Edits to a nanobody against an alphaproteobacterial response regulator

The target is a response regulator from Alphaproteobacteria: MQKKILIVEDNALNLRLFNDLLAAEGYDTVTSNGEGDIAGLARTTRPDLIVMDMRLAQNDGLETTRRIKRDETTRAIPVIAITGCAMAGDEERIMATGCADYLTKPVTLQGFLSSVRRHMH

The starting nanobody, numbered sequentially rather than by an antibody scheme, is: QVQLVESGGGLVQPGGSLRLSCAASGFTFSNSLAGWFRQDPGKEREFVAALYGAYGITAYADSVKGRFTISRDNAKNTLYLQMNNPKPEDTAVYYCARAADDSIMIDLENIAYWGQGTQVTVSS

Structure prediction before any mutation:
């Protein structure tokens, strides 16, 4: 059975790259550019894992993750955060939302795939 | 030492064609995420096209999709941008760019190496 990953990233090029890399690794993928109701998308598509860029143009990735983790239908889905900031306190804020892991930019191929594999059931 | 040297810029007529080249030293395009950006004076550099050699993945800005083609020649370690049917709004300085190490992100904050740029002017 093919595992499904929801990828949320407002940079269209990074979204394309993440999608194509995960598809090449054998995952089914759903993409979001970060607009609209991301938590609702997680409820309807029921992914096995979410990759969430925390800096989204229209939405707050931290708040979106909190919504996902408060909803009984989606809170069990592991969330891997992607963040541009590695300053003191950023890890704590991200992990406090209930994320399973976080990756700092620039995201490497091995770091990305290893985190996905580690948190995919 | 990583270096990127662009060439092939110049004046082109609308509807014509032009090919930009980017010769690399200190790394290989076959294993790298690299691409082309362009810049109007006073603006941020904007993405044009990218190639991730390890997976053969290409991506294009919507404004150039169907008209521009990114490619590489591994024997020459050279990245190309074939610009077909250029428009006046394609006038810009074009930069060859490479992401840091094994990064899978190709945006301004994740570019580690830039060429010096080559001017492309599409006559109006």
């Amino acid at each position: 059975m093919q595992k499904k990953i929801l990828i949320v990233e407002d940079n269209a090029l990074n979204l394309r790259l993440f999608n194509d890399l995960l598809a090449a690794e054998g995952y089914d993928t759903v993409t979001s550019n970060g607009e609209g109701d991301i938590a609702g998308l997680a409820r309807t598509t029921r992914p096995d894992l979410i990759v969430m860029d925390m800096r989204l143009a229209q939405n707050d990735g931290l708040e979106t993750t909190r919504r996902i983790k408060r909803d009984e239908t989606t809170r069990a889905i592991p969330v891997i955060a992607i963040t541009g900031c590695a300053m003191a306190g950023d890890e704590e804020r991200i992990m406090a939302t209930g994320c399973a892991d976080y990756l700092t930019k620039p995201v490497t191929l091995q770091g990305f795939l290893s985190s996905v594999r580690r948190h995919m059931h | 030492q990583v270096q990127l040297v662009e060439s092939g810029g110049g004046l082109v007529q609308p509807g014509g064609s032009l090919r930009l080249s980017c010769a690399a030293s200190g790394f290989t395009f076959s294993n790298s995420l690299a691409g082309w950006f362009r810049q109007d004076p006073g603006k941020e550099r904007e993405f044009v096209a990218a190639l991730y050699g390890a997976y053969g993945i290409t991506a294009y800005a919507d404004s150039v999709k169907g008209r521009f083609t990114i490619s590489r020649d591994n024997a020459k370690n050279t990245l190309y941008l074939q610009m077909n049917n250029p428009k006046p709004e394609d006038t810009a300085v074009y930069y060859c760019a490479r992401a840091a190490d094994d990064s899978i992100m190709i945006d301004l904050e994740n570019i580690a190496y830039w060429g010096q740029g080559t001017q492309v002017t599409v006559s109006s």

All structures and binding outcomes described here are computed, and none is measured.

The first design makes the edit I106T in CDR3, where the isoleucine rests against target L17 and hydrogen-bonds through its backbone to target N14. If this edit goes ahead, the parent sequence, meaning the best so far, is predicted to remain the better binder. Threonine still reaches both residues, so the cost may come from placing a smaller, more polar group beside a leucine.

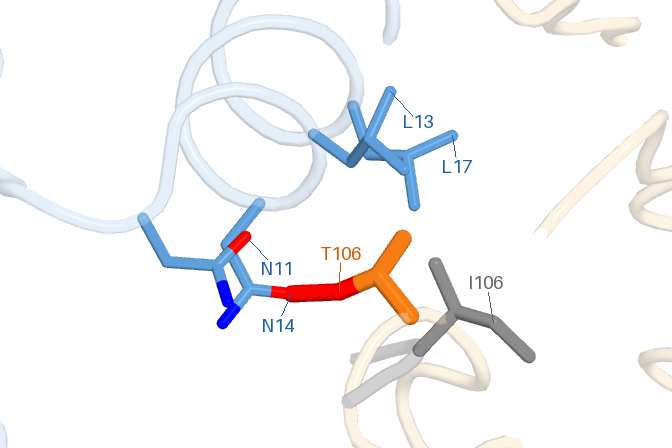
Edit I106T, with the old side chain in gray, the new one in orange, and target N11, L13, N14 and L17 in blue. In every panel, a dashed line is a polar contact in that particular model; a bond that most other predictions lack is treated as absent in the text.

M105L changes the neighboring CDR3 methionine, which contacts target N14, F18, K105 and V107. Checked in silico, it looks like a downgrade. Leucine keeps those partners, but binder Y55 loses its hydrogen bond to target E25. The branched side chain may seat the nanobody differently from flexible methionine.

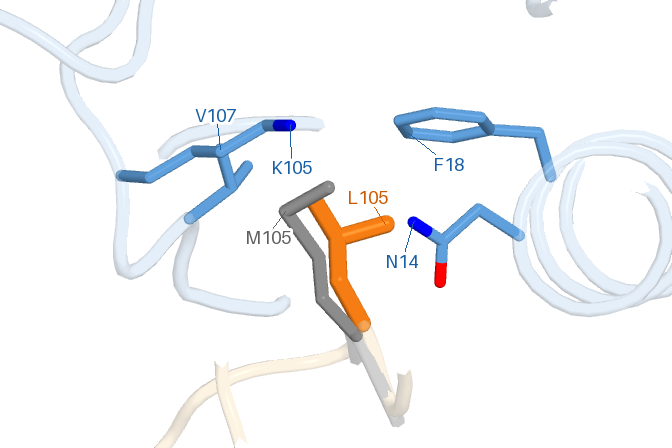
Edit M105L with target N14, F18, K105 and V107.

I57Y replaces a CDR2 isoleucine lying against target D20 and L21. The edit is expected to weaken binding. Tyrosine touches target L17 and D20, giving up L21, while binder I106 loses contact with L17. The larger ring may disturb the packing along this target helix.

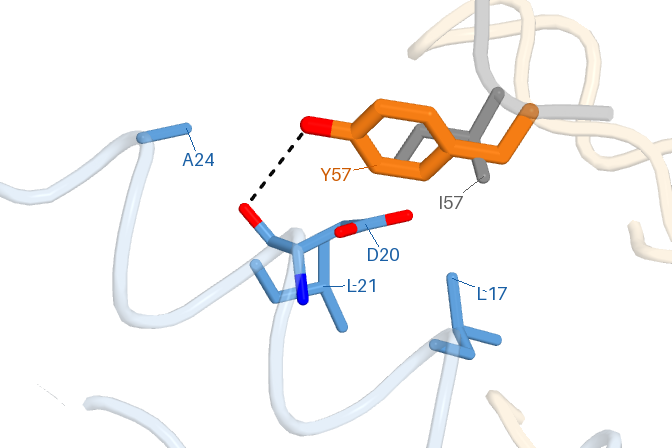
Edit I57Y with target L17, D20, L21 and A24.

I106W returns to the CDR3 isoleucine that meets target L17 and N14. If it is introduced, the predicted verdict for binding is essentially no change, and the parent sequence stays. Tryptophan preserves the backbone hydrogen bond and leans on target L13 instead of L17. Together with the threonine result, this suggests that hydrophobic bulk matters here more than exact shape.

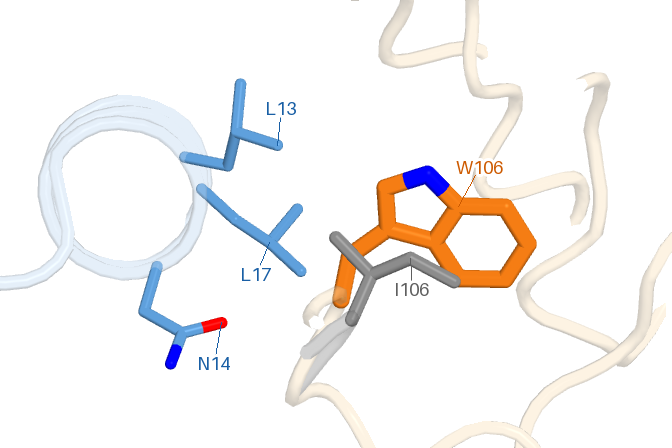
Edit I106W with target L13, N14 and L17.

Y52A removes a CDR2 ring that only grazes target L21 and L109. With this edit, the design is predicted to bind less well than the parent sequence. Alanine makes no lasting contact. Elsewhere, binder A100 reaches target P106, binder M105 reaches target I82, and binder I106 moves from target L17 to L13. These shifts suggest that the tyrosine helps position CDR3.

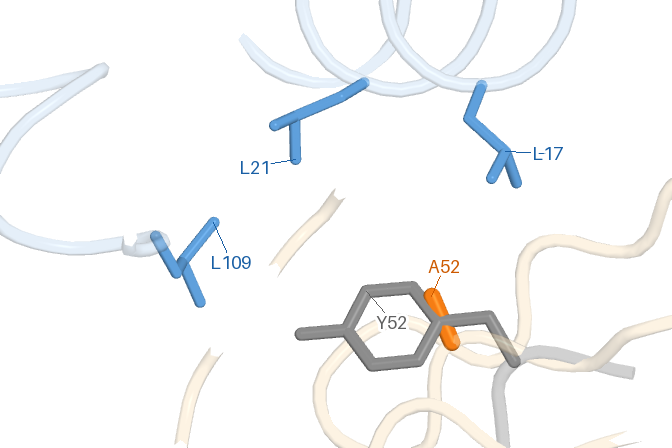
Edit Y52A with target L17, L21 and L109.

D102L alters a CDR3 aspartate that touches target T108 and shares a backbone hydrogen bond with target L109. In the model, it looks like a step down in binding. Leucine retains both interactions, so the contacts do not explain the result.

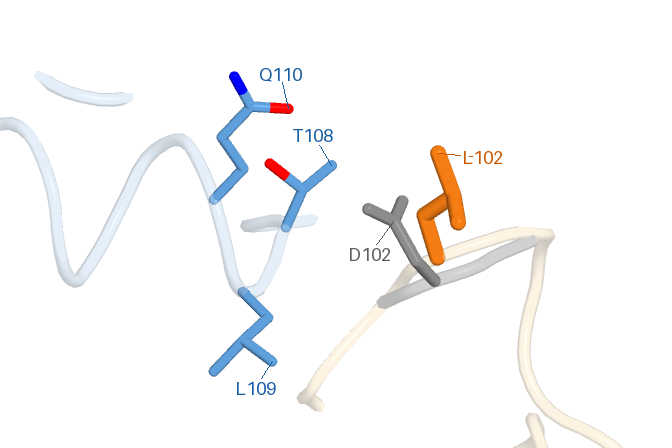
Edit D102L with target T108, L109 and Q110.

Y52V puts valine in place of the CDR2 tyrosine that brushes target L21 and L109. Binding is expected to weaken. Valine only skims target L17, and binder I106 gains contact with target L13. A compact hydrophobic group apparently cannot supply the support that the ring gives.

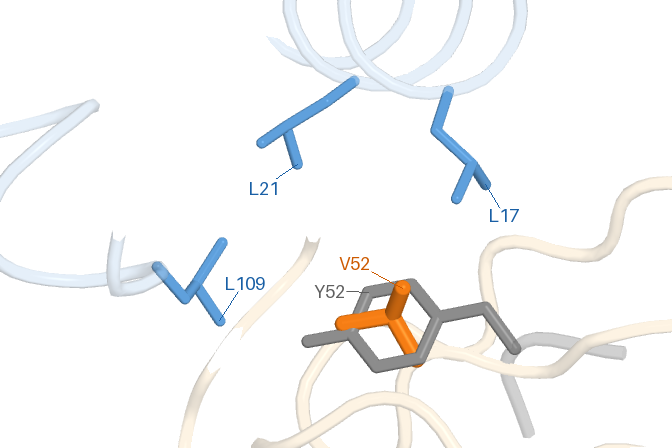
Edit Y52V with target L17, L21 and L109.

L33F enlarges the CDR1 leucine that sits on target L17. If it is introduced, the computed verdict is impaired binding. Phenylalanine finds no stable target contact, and binder I106 also comes away from L17. The rigid ring probably fits poorly where these aliphatic side chains meet.

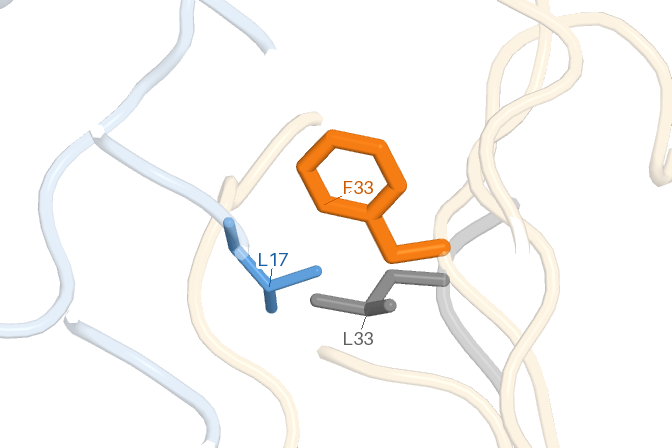
Edit L33F with target L17.

Y52D brings a negative charge to the CDR2 position at the fringe of target L21 and L109. Should it go ahead, the parent sequence is predicted to be the stronger binder. Aspartate contacts target L17, and binder L33, A50 and I57 meet target L13 in place of framework residue F47. Binder Y55 loses both its hydrogen bond to target E25 and its contact with target L109. Losing the ring, perhaps compounded by a charge beside leucine, seems to shift the pose.

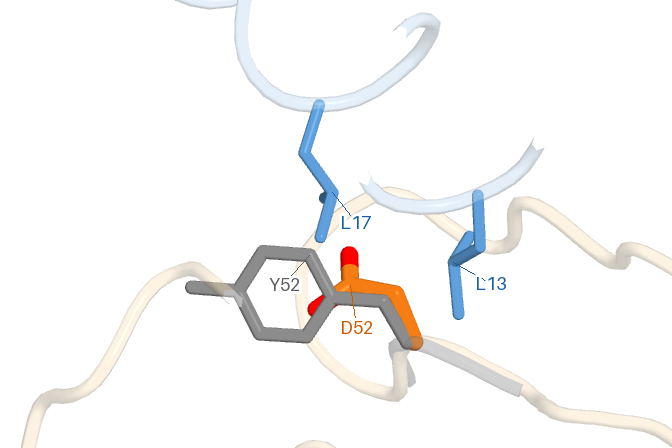
Edit Y52D, with the old binder laid onto the new pose and target L13 and L17 drawn.

N110Y changes a CDR3 asparagine that touches P106 in a target loop. Checked in silico, it looks like an upgrade, and this design becomes the parent sequence. Tyrosine lies against both target K105 and P106, while binder I106 gains contact with target L13. An aromatic face suits the proline ring and the aliphatic stretch of lysine, so broader packing on this loop is the likely benefit.

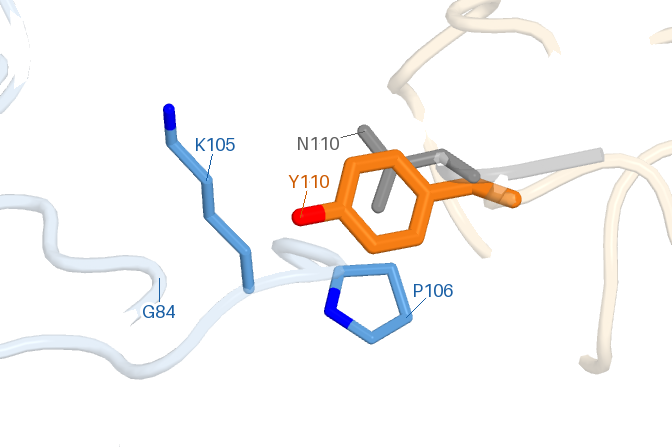
Edit N110Y with target G84, K105 and P106.

I111V, made alongside the retained N110Y, shortens a CDR3 isoleucine that has no consistent target contact. It is expected to improve binding, and the parent sequence now carries both edits. Valine also stays off the target. Binder M105 loses contact with target N14, binder I106 loses its backbone hydrogen bond to that residue, and binder D107 loses a hydrogen bond to target N11. These losses do not explain the gain, which might arise from how the loop settles against the nanobody itself.

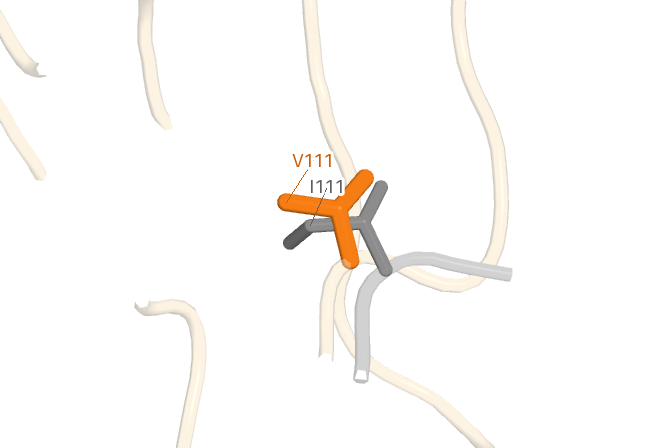
Edit I111V, with no target residue close enough to be drawn.

M105W enlarges the CDR3 methionine, which now lies among target F18, K105, P106 and V107. If it is introduced, the predicted verdict is a large impairment of binding. Tryptophan adds contacts with target E9, N14 and I82 but loses V107, and binder Y52 settles against target L109. The bulky indole probably fits this site badly despite touching more of it.

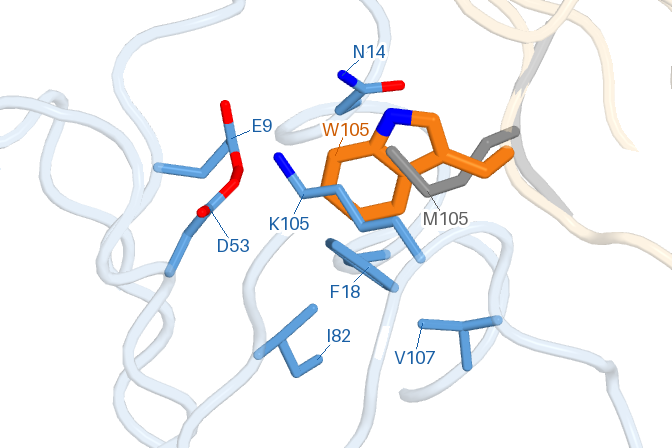
Edit M105W with target E9, N14, F18, D53, I82, K105 and V107.

E109A removes a CDR3 glutamate that forms a salt bridge with target R55. If the edit goes ahead, the design is predicted to roughly match the parent sequence, which is retained. Alanine has no persistent target contact. The bridge may contribute little overall, as is common when water competes for charged groups.

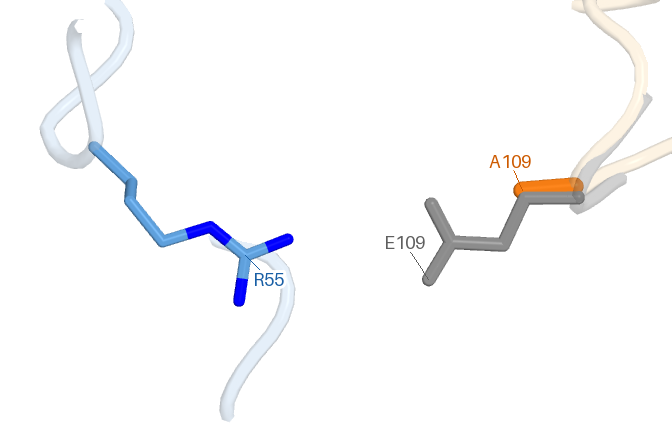
Edit E109A with target R55.

Y55L replaces the CDR2 tyrosine that contacts target L21, A24, E25 and L109 and hydrogen-bonds to E25. Modelled against the parent sequence, it looks like a downgrade. Leucine makes only glancing contact with target L21, and binder I104 loses target T108. Tyrosine seems to suit this patch because its ring covers nonpolar residues while its hydroxyl can reach the glutamate.

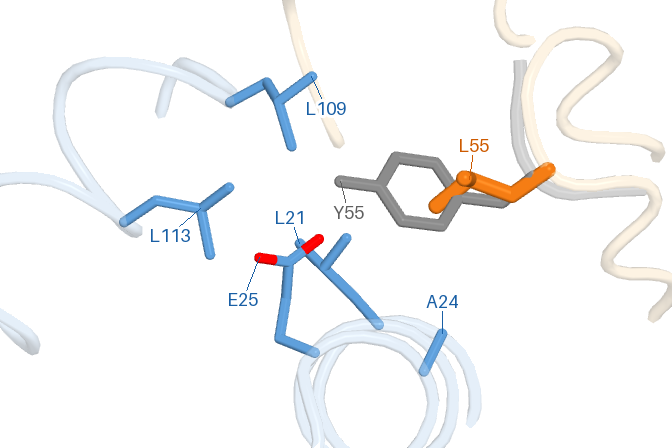
Edit Y55L with target L21, A24, E25, L109 and L113.

M105L is now made in the parent sequence carrying N110Y and I111V, where the methionine touches target F18, K105, P106 and V107. It is expected to weaken binding greatly. Leucine gains target N14 but loses P106, and binder A59 picks up target R16. The penalty is larger than in the starting background, and all the designs at this position point to a preference for a slender, flexible chain.

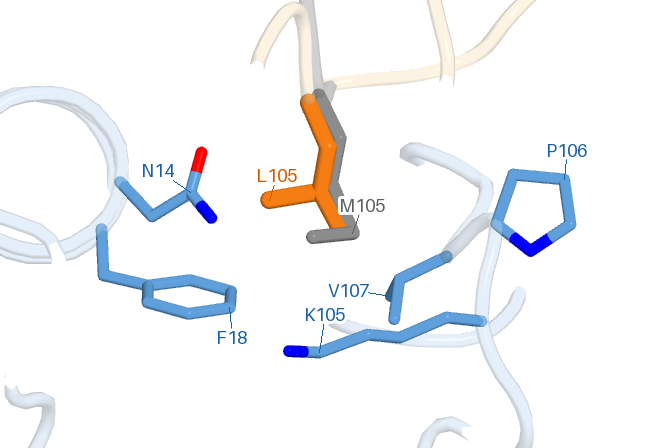
Edit M105L with target N14, F18, K105, P106 and V107.

S103G strips the side chain from a CDR3 serine in light contact with target P106, V107 and T108. If it is introduced, the modelled verdict is poorer binding. Glycine still brushes target V107 and T108, and binder D107 gains packing against target N14. Its added flexibility may loosen the segment between binder D102 and I104, both of which pair with the target backbone.

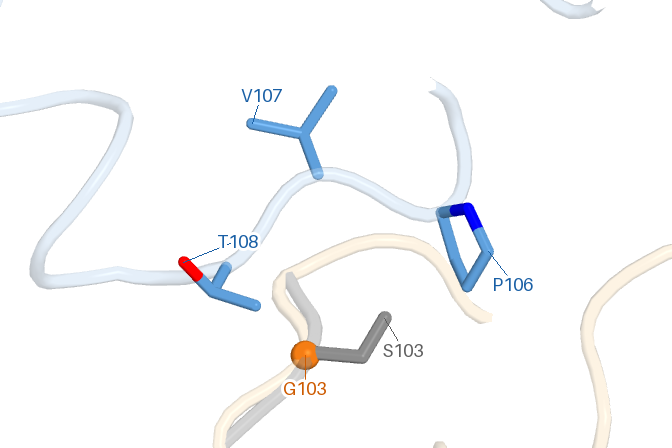
Edit S103G with target P106, V107 and T108.

The best design overall carries N110Y and I111V, has a confidently modelled interface, and is predicted to bind far better than the starting nanobody: QVQLVESGGGLVQPGGSLRLSCAASGFTFSNSLAGWFRQDPGKEREFVAALYGAYGITAYADSVKGRFTISRDNAKNTLYLQMNNPKPEDTAVYYCARAADDSIMIDLEYVAYWGQGTQVTVSS

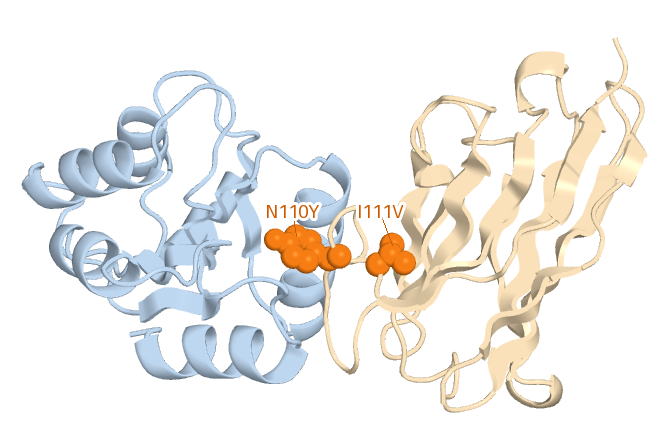
The whole final complex, with the target in pale blue, the binder in pale orange, and side chains that differ from the start as orange spheres.

The predictions favor a binder whose CDR3 follows the target's K105 to L109 stretch and sets hydrophobic side chains against the adjoining helices. Binder D102 and I104 form backbone hydrogen bonds with target L109 and V107, respectively. I104 also nestles against target F18, L21 and F112, although no edit tests it. Around this core, the favored binder residues are aspartate at 102, serine at 103, flexible methionine at 105, tyrosine at 110 against target K105 and P106, and valine at 111, away from the interface. Binder position 106 accepts isoleucine or tryptophan, and the salt bridge from binder E109 appears dispensable.

Along the target helix from L13 to E25, the predictions favor aliphatic residues at binder positions 33 and 57, a supporting tyrosine at 52, and a hydrogen-bonding tyrosine at 55. Binder F47 and D107, both unedited, meet target L13 and N14. The changes to avoid in the binder, by these predictions, are aromatic rings at 33 or 57, smaller residues at 52 or 55, leucine at 102, glycine at 103, threonine at 106 and, above all, a branched or bulky replacement for M105.